The target is hemolysin from Enterococcus faecalis; the sequence shown may be a single domain of it.

Target sequence: SNADEVENLYTQVADNEYLVQGRMLIDEFNEVFETDLHMSDVDTMAGYLITALGTIPDEGEKPSFEVGNIKLTAEEMEGTRLLVLRVHFYDEE

Starting nanobody, numbered sequentially along the chain: QVQLVESGGGLVQPGGRLRLSCAASGFTGRPFSMQWYRQSPGTERELVAAINFNIGRIDYGDSVKGRFTISRDNAKTTVYLEMNSLKPEDTATYYCSARQPLQDYWGRGTQVTVSS

Modelled complex:
């Protein structure tokens, strides 16, 4: 089903922390995590984070970008392809 | 077990005030958002107020905007609905809900009756 396919795109690794596949669409991310990320001419979470960082990280680099109460980290690269993002949700105050 | 427990409902005169509480427990991590809905007999359930913790956004239904305020306690376990300038049209059962990935949770509701 569609819900099962989306569940394959992320996994919870701690109370407020998830690993998310780079191929996850921004629209899917927004629906699952109740966020409002948007970026012109970019469809995937990998594209979103790479564009927000302004550079392609080297393998082993784990730079982060913060938006709203969310921290996105480039968790796993394969060459220049961002495969996995780490997502952390901050609690307010 | 995830649990949402509403309280604070009651009978109040037009122009009056009430504060509803929704105590949340049993979540693994915080919910992404919490909402108040209401429903009168014979009507569809309608959104009253929502607070989205992931983006820091608050939304209100048109009929309550400017009169109701949603907020969260400092301990982050309770969400409130402050209801001011109450009208007979606000009479309804008020339900608290909370959302996580692909999951909705609902409380049992609390009755608010605005009548002279």
């Amino acid at each position: 089903s569609n819900a099962d396919e989306v569940e394959n795109l992320y996994t919870q690794v701690a109370d407020n922390e998830y690993l998310v596949q780079g191929r996850m669409l921004i629209d899917e991310f927004n629906e699952v995590f109740e966020t409002d990320l948007h970026m012109s001419d970019v469809d995937t979470m990998a594209g979103y984070l790479i564009t927000a960082l302004g550079t392609i990280p080297d393998e082993g680099e784990k730079p982060s970008f913060e938006v709203g109460n969310i921290k996105l980290t480039a968790e796993e690269m394969e060459g220049t392809r961002l495969l996995v993002l780490r997502v952390h949700f901050y609690d307010e105050e | 077990q995830v649990q949402l427990v509403e309280s604070g409902g009651g009978l109040v005169q037009p122009g009056g005030r009430l504060r509803l509480s929704c105590a949340a427990s049993g979540f693994t991590g915080r919910p992404f958002s919490m909402q108040w809905y209401r429903q009168s007999p014979g009507t569809e359930r309608e959104l009253v107020a929502a607070i989205n913790f992931n983006i820091g956004r608050i939304d209100y239904g048109d009929s309550v905007k400017g009169r109701f305020t949603i907020s969260r306690d400092n301990a982050k376990t309770t969400v409130y609905l402050e209801m001011n300038s109450l009208k007979p049209e606000d009479t309804a059962t008020y339900y608290c809900s909370a959302r996580q990935p692909l999951q909705d949770y609902w409380g049992r509701g609390t009755q608010v009756t605005v009548s002279s």

Every structure and every binding outcome described here was computed, not measured, so experiments could disagree.

## Step 1: Arg30Tyr

The first substitution, Arg30Tyr in CDR1 of the nanobody, was predicted to bind much worse than the starting design, which stayed the reference. Arg30 had done several jobs: its backbone hydrogen-bonded to target Asn16, while its side chain hydrogen-bonded to the backbone of target Tyr90 and formed a salt bridge with target Asp91. With tyrosine, the modelling gave no trustworthy placement on the target, so there were no new contacts to compare. A likely reason is that tyrosine has no positive charge to offer Asp91.

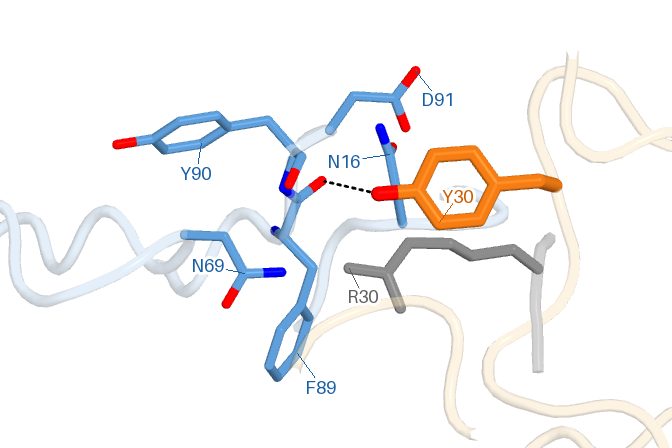
Close-up of Arg30Tyr, with the old side chain in gray, the new one in orange and target residues, including Asn16, Tyr90 and Asp91, in blue. Each close-up shows one of several predicted models, with close polar atoms joined by dashes; the description keeps to bonds found in a majority of the models.

## Step 2: Phe32Leu

Phe32Leu, also in CDR1, ranked far lower than the reference and was not kept. In the reference, the Phe32 ring lay against target Tyr18, Phe33, Glu34 and Phe89, a largely aromatic patch. The leucine variant could not be placed with confidence, so its own contacts remain unknown. Leucine is still greasy, but it is smaller and lacks a flat ring, which may suit these aromatic neighbors less well.

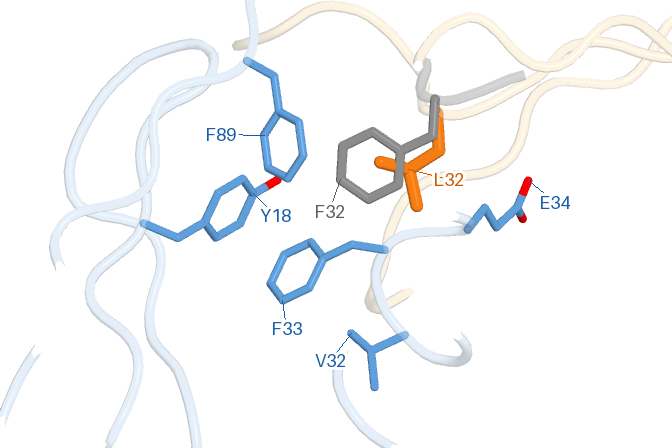
Close-up of Phe32Leu near target residues Tyr18, Val32, Phe33, Glu34 and Phe89.

## Step 3: Arg30Leu

Arg30Leu returned to the position of step 1 and was predicted to impair binding severely; the reference was unchanged. Again, what was at stake was the side chain's hydrogen bond to the backbone of target Tyr90 and its salt bridge with target Asp91. No reliable pose emerged for the leucine variant. Leucine, like tyrosine, is uncharged and cannot replace the salt bridge, which probably accounts for part of the loss in both cases.

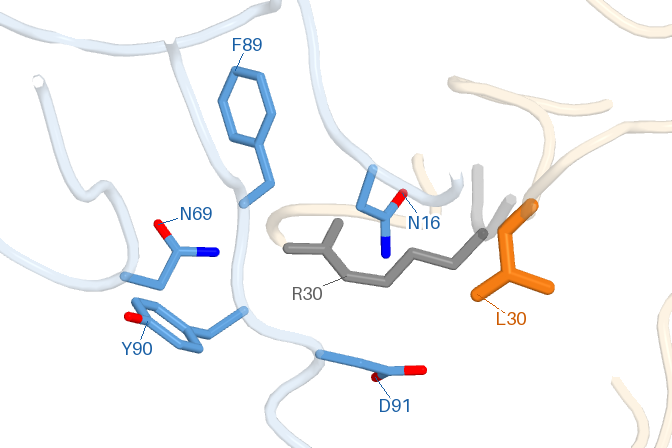
Close-up of Arg30Leu near target residues Asn16, Asn69, Phe89, Tyr90 and Asp91.

## Step 4: Thr28Lys

Thr28Lys, near the start of CDR1, was predicted to bind better than the reference and became the new reference. The one contact seen at this position was the same before and after: a hydrogen bond from the residue's backbone to target Gln12. The contacts therefore do not explain the gain. One possibility is a mild, longer-range attraction between the lysine's positive charge and nearby acidic target residues such as Asp15, although no salt bridge was modelled.

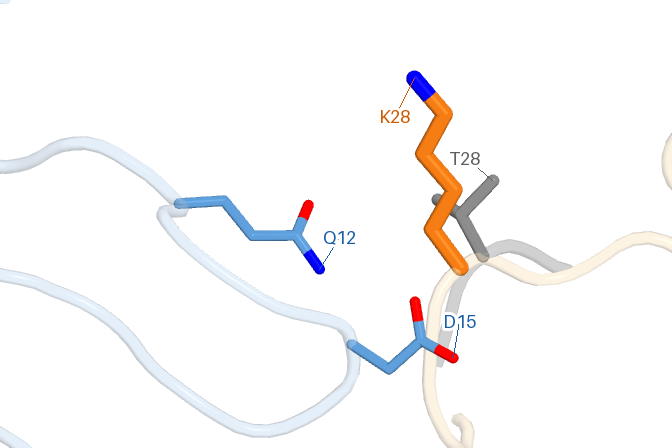
Close-up of Thr28Lys near target residues Gln12 and Asp15.

## Step 5: Phe32Trp

With Lys28 in place, Phe32Trp was tried, and its predicted affinity was much lower. The reference kept Phe32, whose ring rested on target Tyr18, Phe33, Glu34 and Phe89. Tryptophan keeps the aromatic character that leucine lost in step 2, yet this variant also failed to settle into a dependable pose. Its side chain is larger than phenylalanine's, and the space between these target residues may not accommodate the extra bulk.

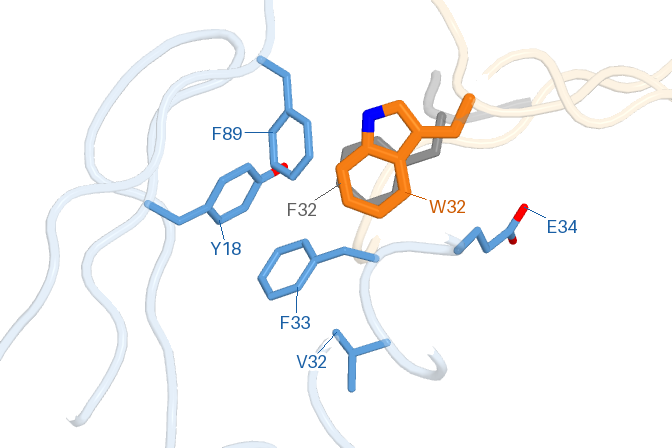
Close-up of Phe32Trp near target residues Tyr18, Val32, Phe33, Glu34 and Phe89.

## Step 6: Ile55Pro

Ile55Pro, in CDR2, ranked far below the reference and was dropped. Ile55 had made contact with target Thr35 and Asp36 through its branched, hydrophobic side chain. After the change, the model offered no binding arrangement worth trusting. Proline is smaller and also restricts the backbone, so it may have disturbed the loop as well as the contact; this single variant cannot separate the two effects.

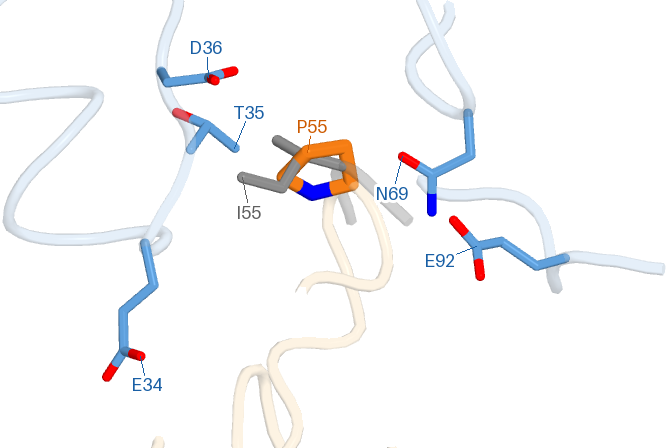
Close-up of Ile55Pro near target residues Glu34, Thr35, Asp36, Asn69 and Glu92.

## Step 7: Phe53Trp

Phe53Trp, two residues earlier in CDR2, was predicted to bind worse, though not drastically so, and the reference stood. Residue 53 hydrogen-bonded to target Asn69 through its backbone, and that bond survived the substitution. What disappeared was a neighboring bond, between the backbones of Asn54 and target Asn69. The bulkier tryptophan may have shifted the loop slightly, enough to cost that second link.

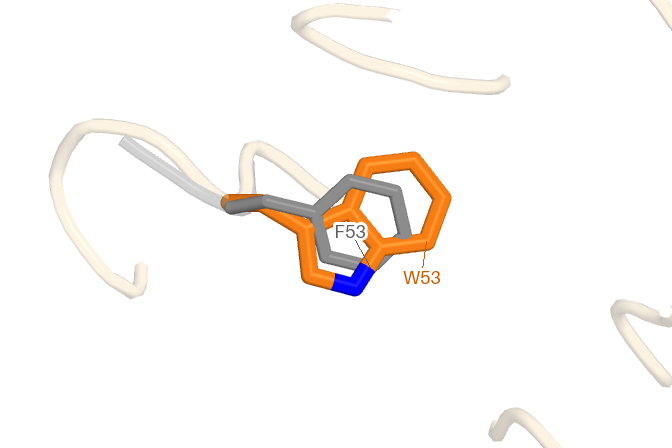
Close-up of Phe53Trp, where no target residue is close enough to be drawn.

## Step 8: Gly56Asn

Gly56Asn, at the far end of the same loop, was predicted to improve binding and was carried forward, joining Lys28 in the reference. Gly56 had come only marginally close to target Asn69. Asn56 formed a hydrogen bond with it. Glycine has no side chain with which to make such a bond, whereas asparagine's is polar and pairs naturally with another asparagine, so the new bond is a plausible source of the gain.

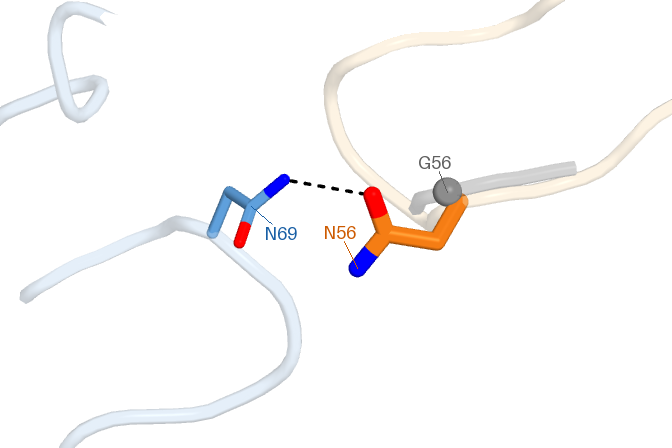
Close-up of Gly56Asn near target residue Asn69.

## Step 9: Gly29Leu

Gly29Leu, in CDR1, was predicted to bind far worse than the reference, which was left as it was. Gly29 sat close to target Asp15 and Asn16 while making only slight contact with them. The leucine variant had no credible pose. Leucine places a sizeable hydrophobic group where there had been none, beside two polar target residues, and both its size and its lack of polarity could count against it.

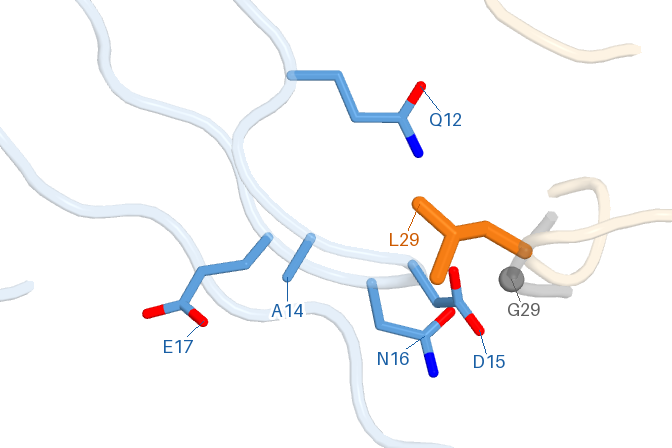
Close-up of Gly29Leu, with the variant laid onto the earlier design's pose, near target residues Gln12, Ala14, Asp15, Asn16 and Glu17.

## Step 10: Phe32Leu

Phe32Leu was tried again, now alongside Lys28 and Asn56, and it ranked lower than the reference, though by less than in step 2. This time the variant had a usable pose. Leu32 still touched target Phe33 and Glu34 but no longer reached Tyr18 or Phe89. Elsewhere, Asn54 gained contact with target Thr35, and Arg99 formed a salt bridge with target Glu34. These gains evidently did not compensate, which fits the idea that the smaller side chain covers too little of the aromatic patch. Phe32 was retained.

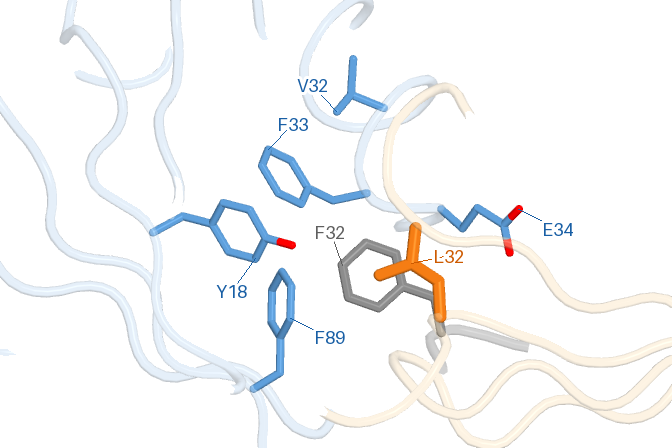
Close-up of the second Phe32Leu substitution near target residues Tyr18, Val32, Phe33, Glu34 and Phe89.

## Step 11: Gly29His

Gly29His was predicted to impair binding badly, and the reference did not change. Here the contacts are informative. His29 lay against target Asp15 and Asn16, which glycine had scarcely met, and Arg99 gained a salt bridge with target Glu34. Yet three hydrogen bonds vanished: those from the backbones of Arg30 to Asn16 and of Phe53 to Asn69, and the one between the backbones of Asn54 and Asn69. The added side chain probably held the nanobody slightly away from its earlier position.

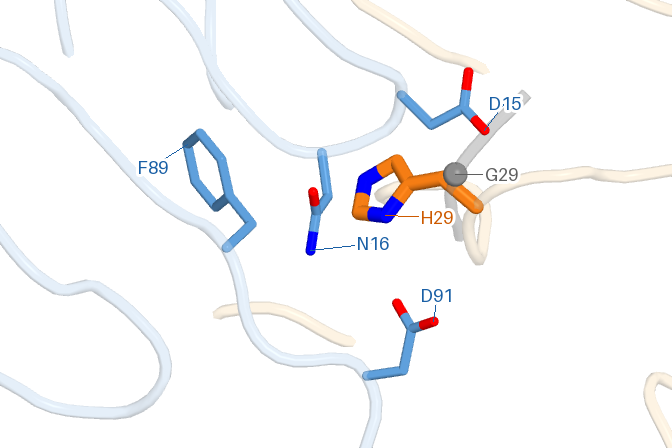
Close-up of Gly29His near target residues Asp15, Asn16, Phe89 and Asp91.

## Step 12: Lys28Arg

Lys28Arg exchanged one positively charged side chain for another, and predicted affinity was essentially unchanged, so Lys28 stayed in the reference. In the reference, Lys28 was just within reach of target Gln12 and Asp15. Arg28 touched both more fully, and its backbone hydrogen-bonded to Gln12. The closer contact brought no predicted benefit. Since both residues carry the same charge, the charge may matter more here than the exact shape of the side chain.

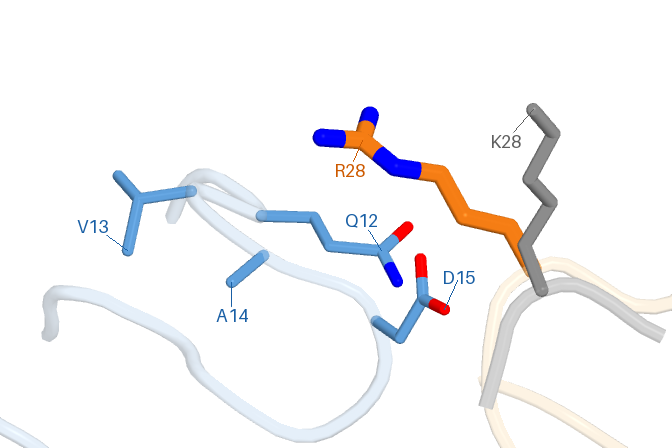
Close-up of Lys28Arg near target residues Gln12, Val13, Ala14 and Asp15.

## Step 13: Leu102Arg

Leu102Arg, in CDR3, came out level with the reference and was not adopted. Leu102 had rested against target Glu7. Arg102 kept that contact and added a salt bridge with Glu7 and a hydrogen bond to target Tyr10. On paper this looks like a gain, but none was predicted. Charged groups must give up some of their water to pair, and that cost may have offset the new interactions.

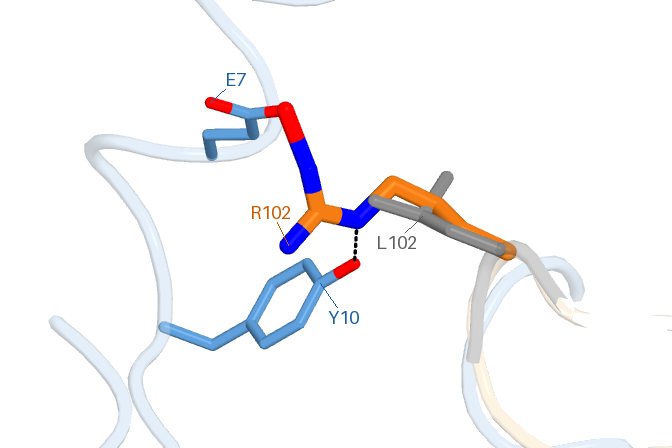
Close-up of Leu102Arg near target residues Glu7 and Tyr10.

## Step 14: Gly29Thr

Gly29Thr was predicted to bind much worse than the reference, so Gly29 remained. The glycine still sat beside target Asp15 and Asn16 with little direct contact. Threonine is smaller than leucine or histidine and is polar, yet no convincing pose was found for it either. Three quite different side chains had now fared badly here, which suggests that the position has little room for any side chain.

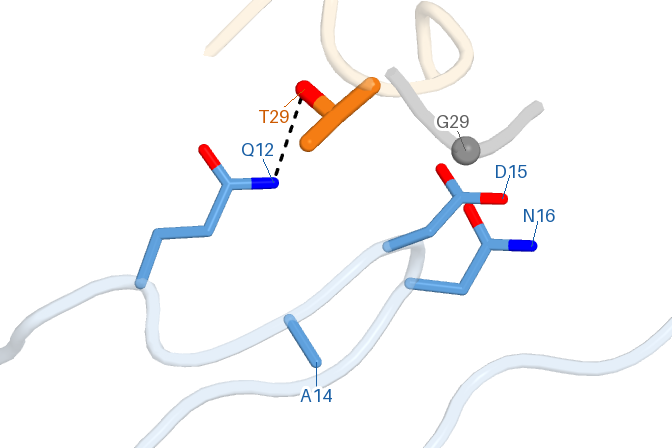
Close-up of Gly29Thr near target residues Gln12, Ala14, Asp15 and Asn16.

## Step 15: Pro101Leu

Pro101Leu, in CDR3, ranked higher than the reference and replaced it, alongside Lys28 and Asn56. Pro101 had nestled against target Tyr10, Tyr18, Val32 and Phe33; Leu101 kept all of these except Val32. Around it, the Gly29 backbone gained a hydrogen bond to target Asp15, Arg99 a salt bridge with Glu34, and Leu102 contact with Glu31, while the bond between the backbones of Asn54 and Asn69 was lost. Leucine is larger and more flexible than proline, and may let CDR3 settle better against this hydrophobic surface.

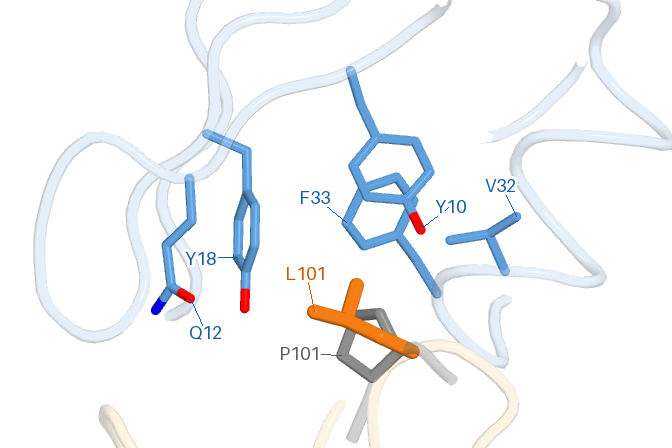
Close-up of Pro101Leu near target residues Tyr10, Gln12, Tyr18, Val32 and Phe33.

## Step 16: Phe53Lys

Phe53Lys was predicted to weaken binding greatly, and the reference was kept. As with tryptophan in step 7, the backbone hydrogen bond from residue 53 to target Asn69 survived. The losses lay elsewhere: Lys76 no longer contacted target Asp91 or the backbone of Glu92, and Arg99 lost its salt bridge with Glu34. A further positive charge may have disturbed the existing charge pairing, but the contacts do not show what the Phe53 ring itself contributes.

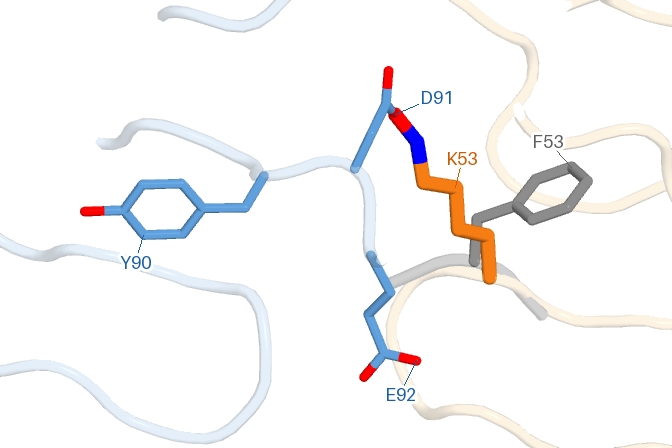
Close-up of Phe53Lys near target residues Tyr90, Asp91 and Glu92.

## Step 17: Phe32Thr

Phe32Thr had a much lower predicted affinity than the reference and was rejected. In the reference, Phe32 now lay against target Tyr18, Phe33 and Glu34. The threonine variant yielded no pose that could be relied on. Threonine is small, partly polar and without a ring, so it would be expected to cover this patch poorly.

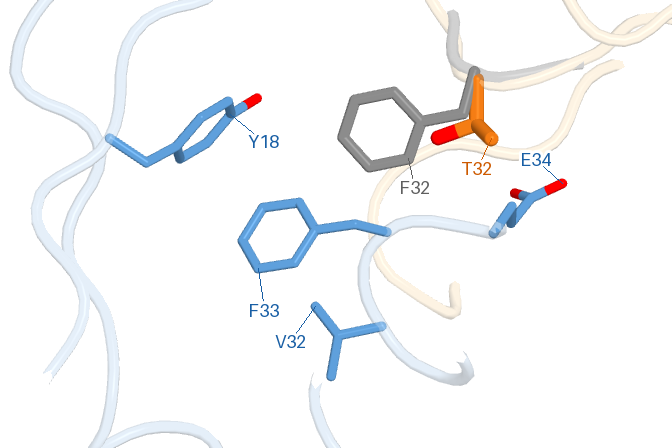
Close-up of Phe32Thr, with the variant laid onto the earlier design's pose, near target residues Tyr18, Val32, Phe33 and Glu34.

## Step 18: Asn52Asp

Asn52Asp, in CDR2, was predicted to bind far worse, leaving the reference intact. The Asn52 side chain had hydrogen-bonded to the backbone of target Glu34. Aspartate is nearly the same size but negatively charged, and no firm pose was obtained for it. Repulsion from the acidic Glu34 is a reasonable explanation.

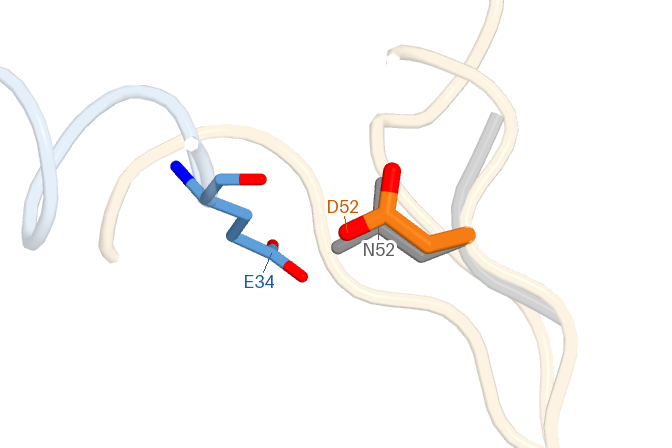
Close-up of Asn52Asp, with the variant laid onto the earlier design's pose, near target residue Glu34.

The best design overall was therefore Thr28Lys/Gly56Asn/Pro101Leu, predicted to bind far better than the starting nanobody: QVQLVESGGGLVQPGGRLRLSCAASGFKGRPFSMQWYRQSPGTERELVAAINFNINRIDYGDSVKGRFTISRDNAKTTVYLEMNSLKPEDTATYYCSARQLLQDYWGRGTQVTVSS

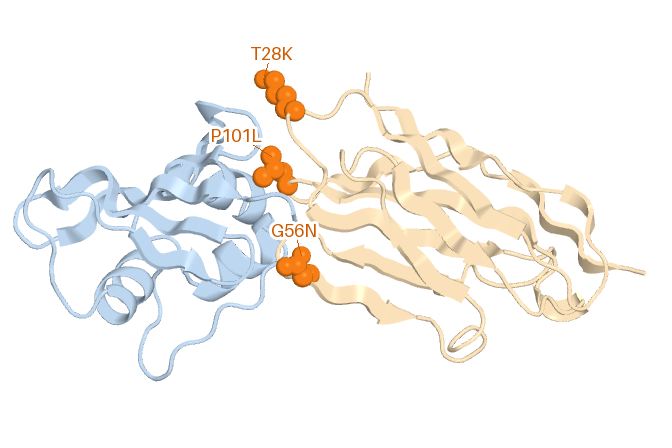
The whole final complex, with the target in pale blue, the nanobody in pale orange and the side chains that differ from the start as orange spheres.

## What this target wants from a binder

The predictions favor a nanobody that matches both the aromatic and the acidic parts of this surface. At position 32 they favor phenylalanine, set against target Tyr18, Phe33 and Glu34: leucine, threonine and tryptophan all did worse. At 101, leucine was preferred to proline against Tyr10, Tyr18 and Phe33.

Position 30 calls for arginine, which pairs with Asp91 and also bonds to the backbone of Tyr90; neither uncharged replacement was tolerated. At 28, a positive charge appears helpful, with lysine and arginine about equal, though the reason is uncertain. Lys76 and Arg99 also form salt bridges in the final model, with Asp91 and Glu34, but neither was varied, so their importance is inferred from contacts alone. More charge is not automatically better: arginine at 102 gained nothing, and lysine at 53 was strongly disfavored.

In CDR2, the predictions favor neutral, polar asparagine at 52, facing the backbone of Glu34, and at 56, facing Asn69. Phenylalanine at 53 and isoleucine at 55 are best left alone, although only two alternatives were tried at the first and one at the second. Gly29 should stay glycine, since leucine, histidine and threonine were all strongly disfavored. The main things to avoid are side chains at 29, a negative charge near Glu34, and a poorly fitting replacement for the Phe32 ring.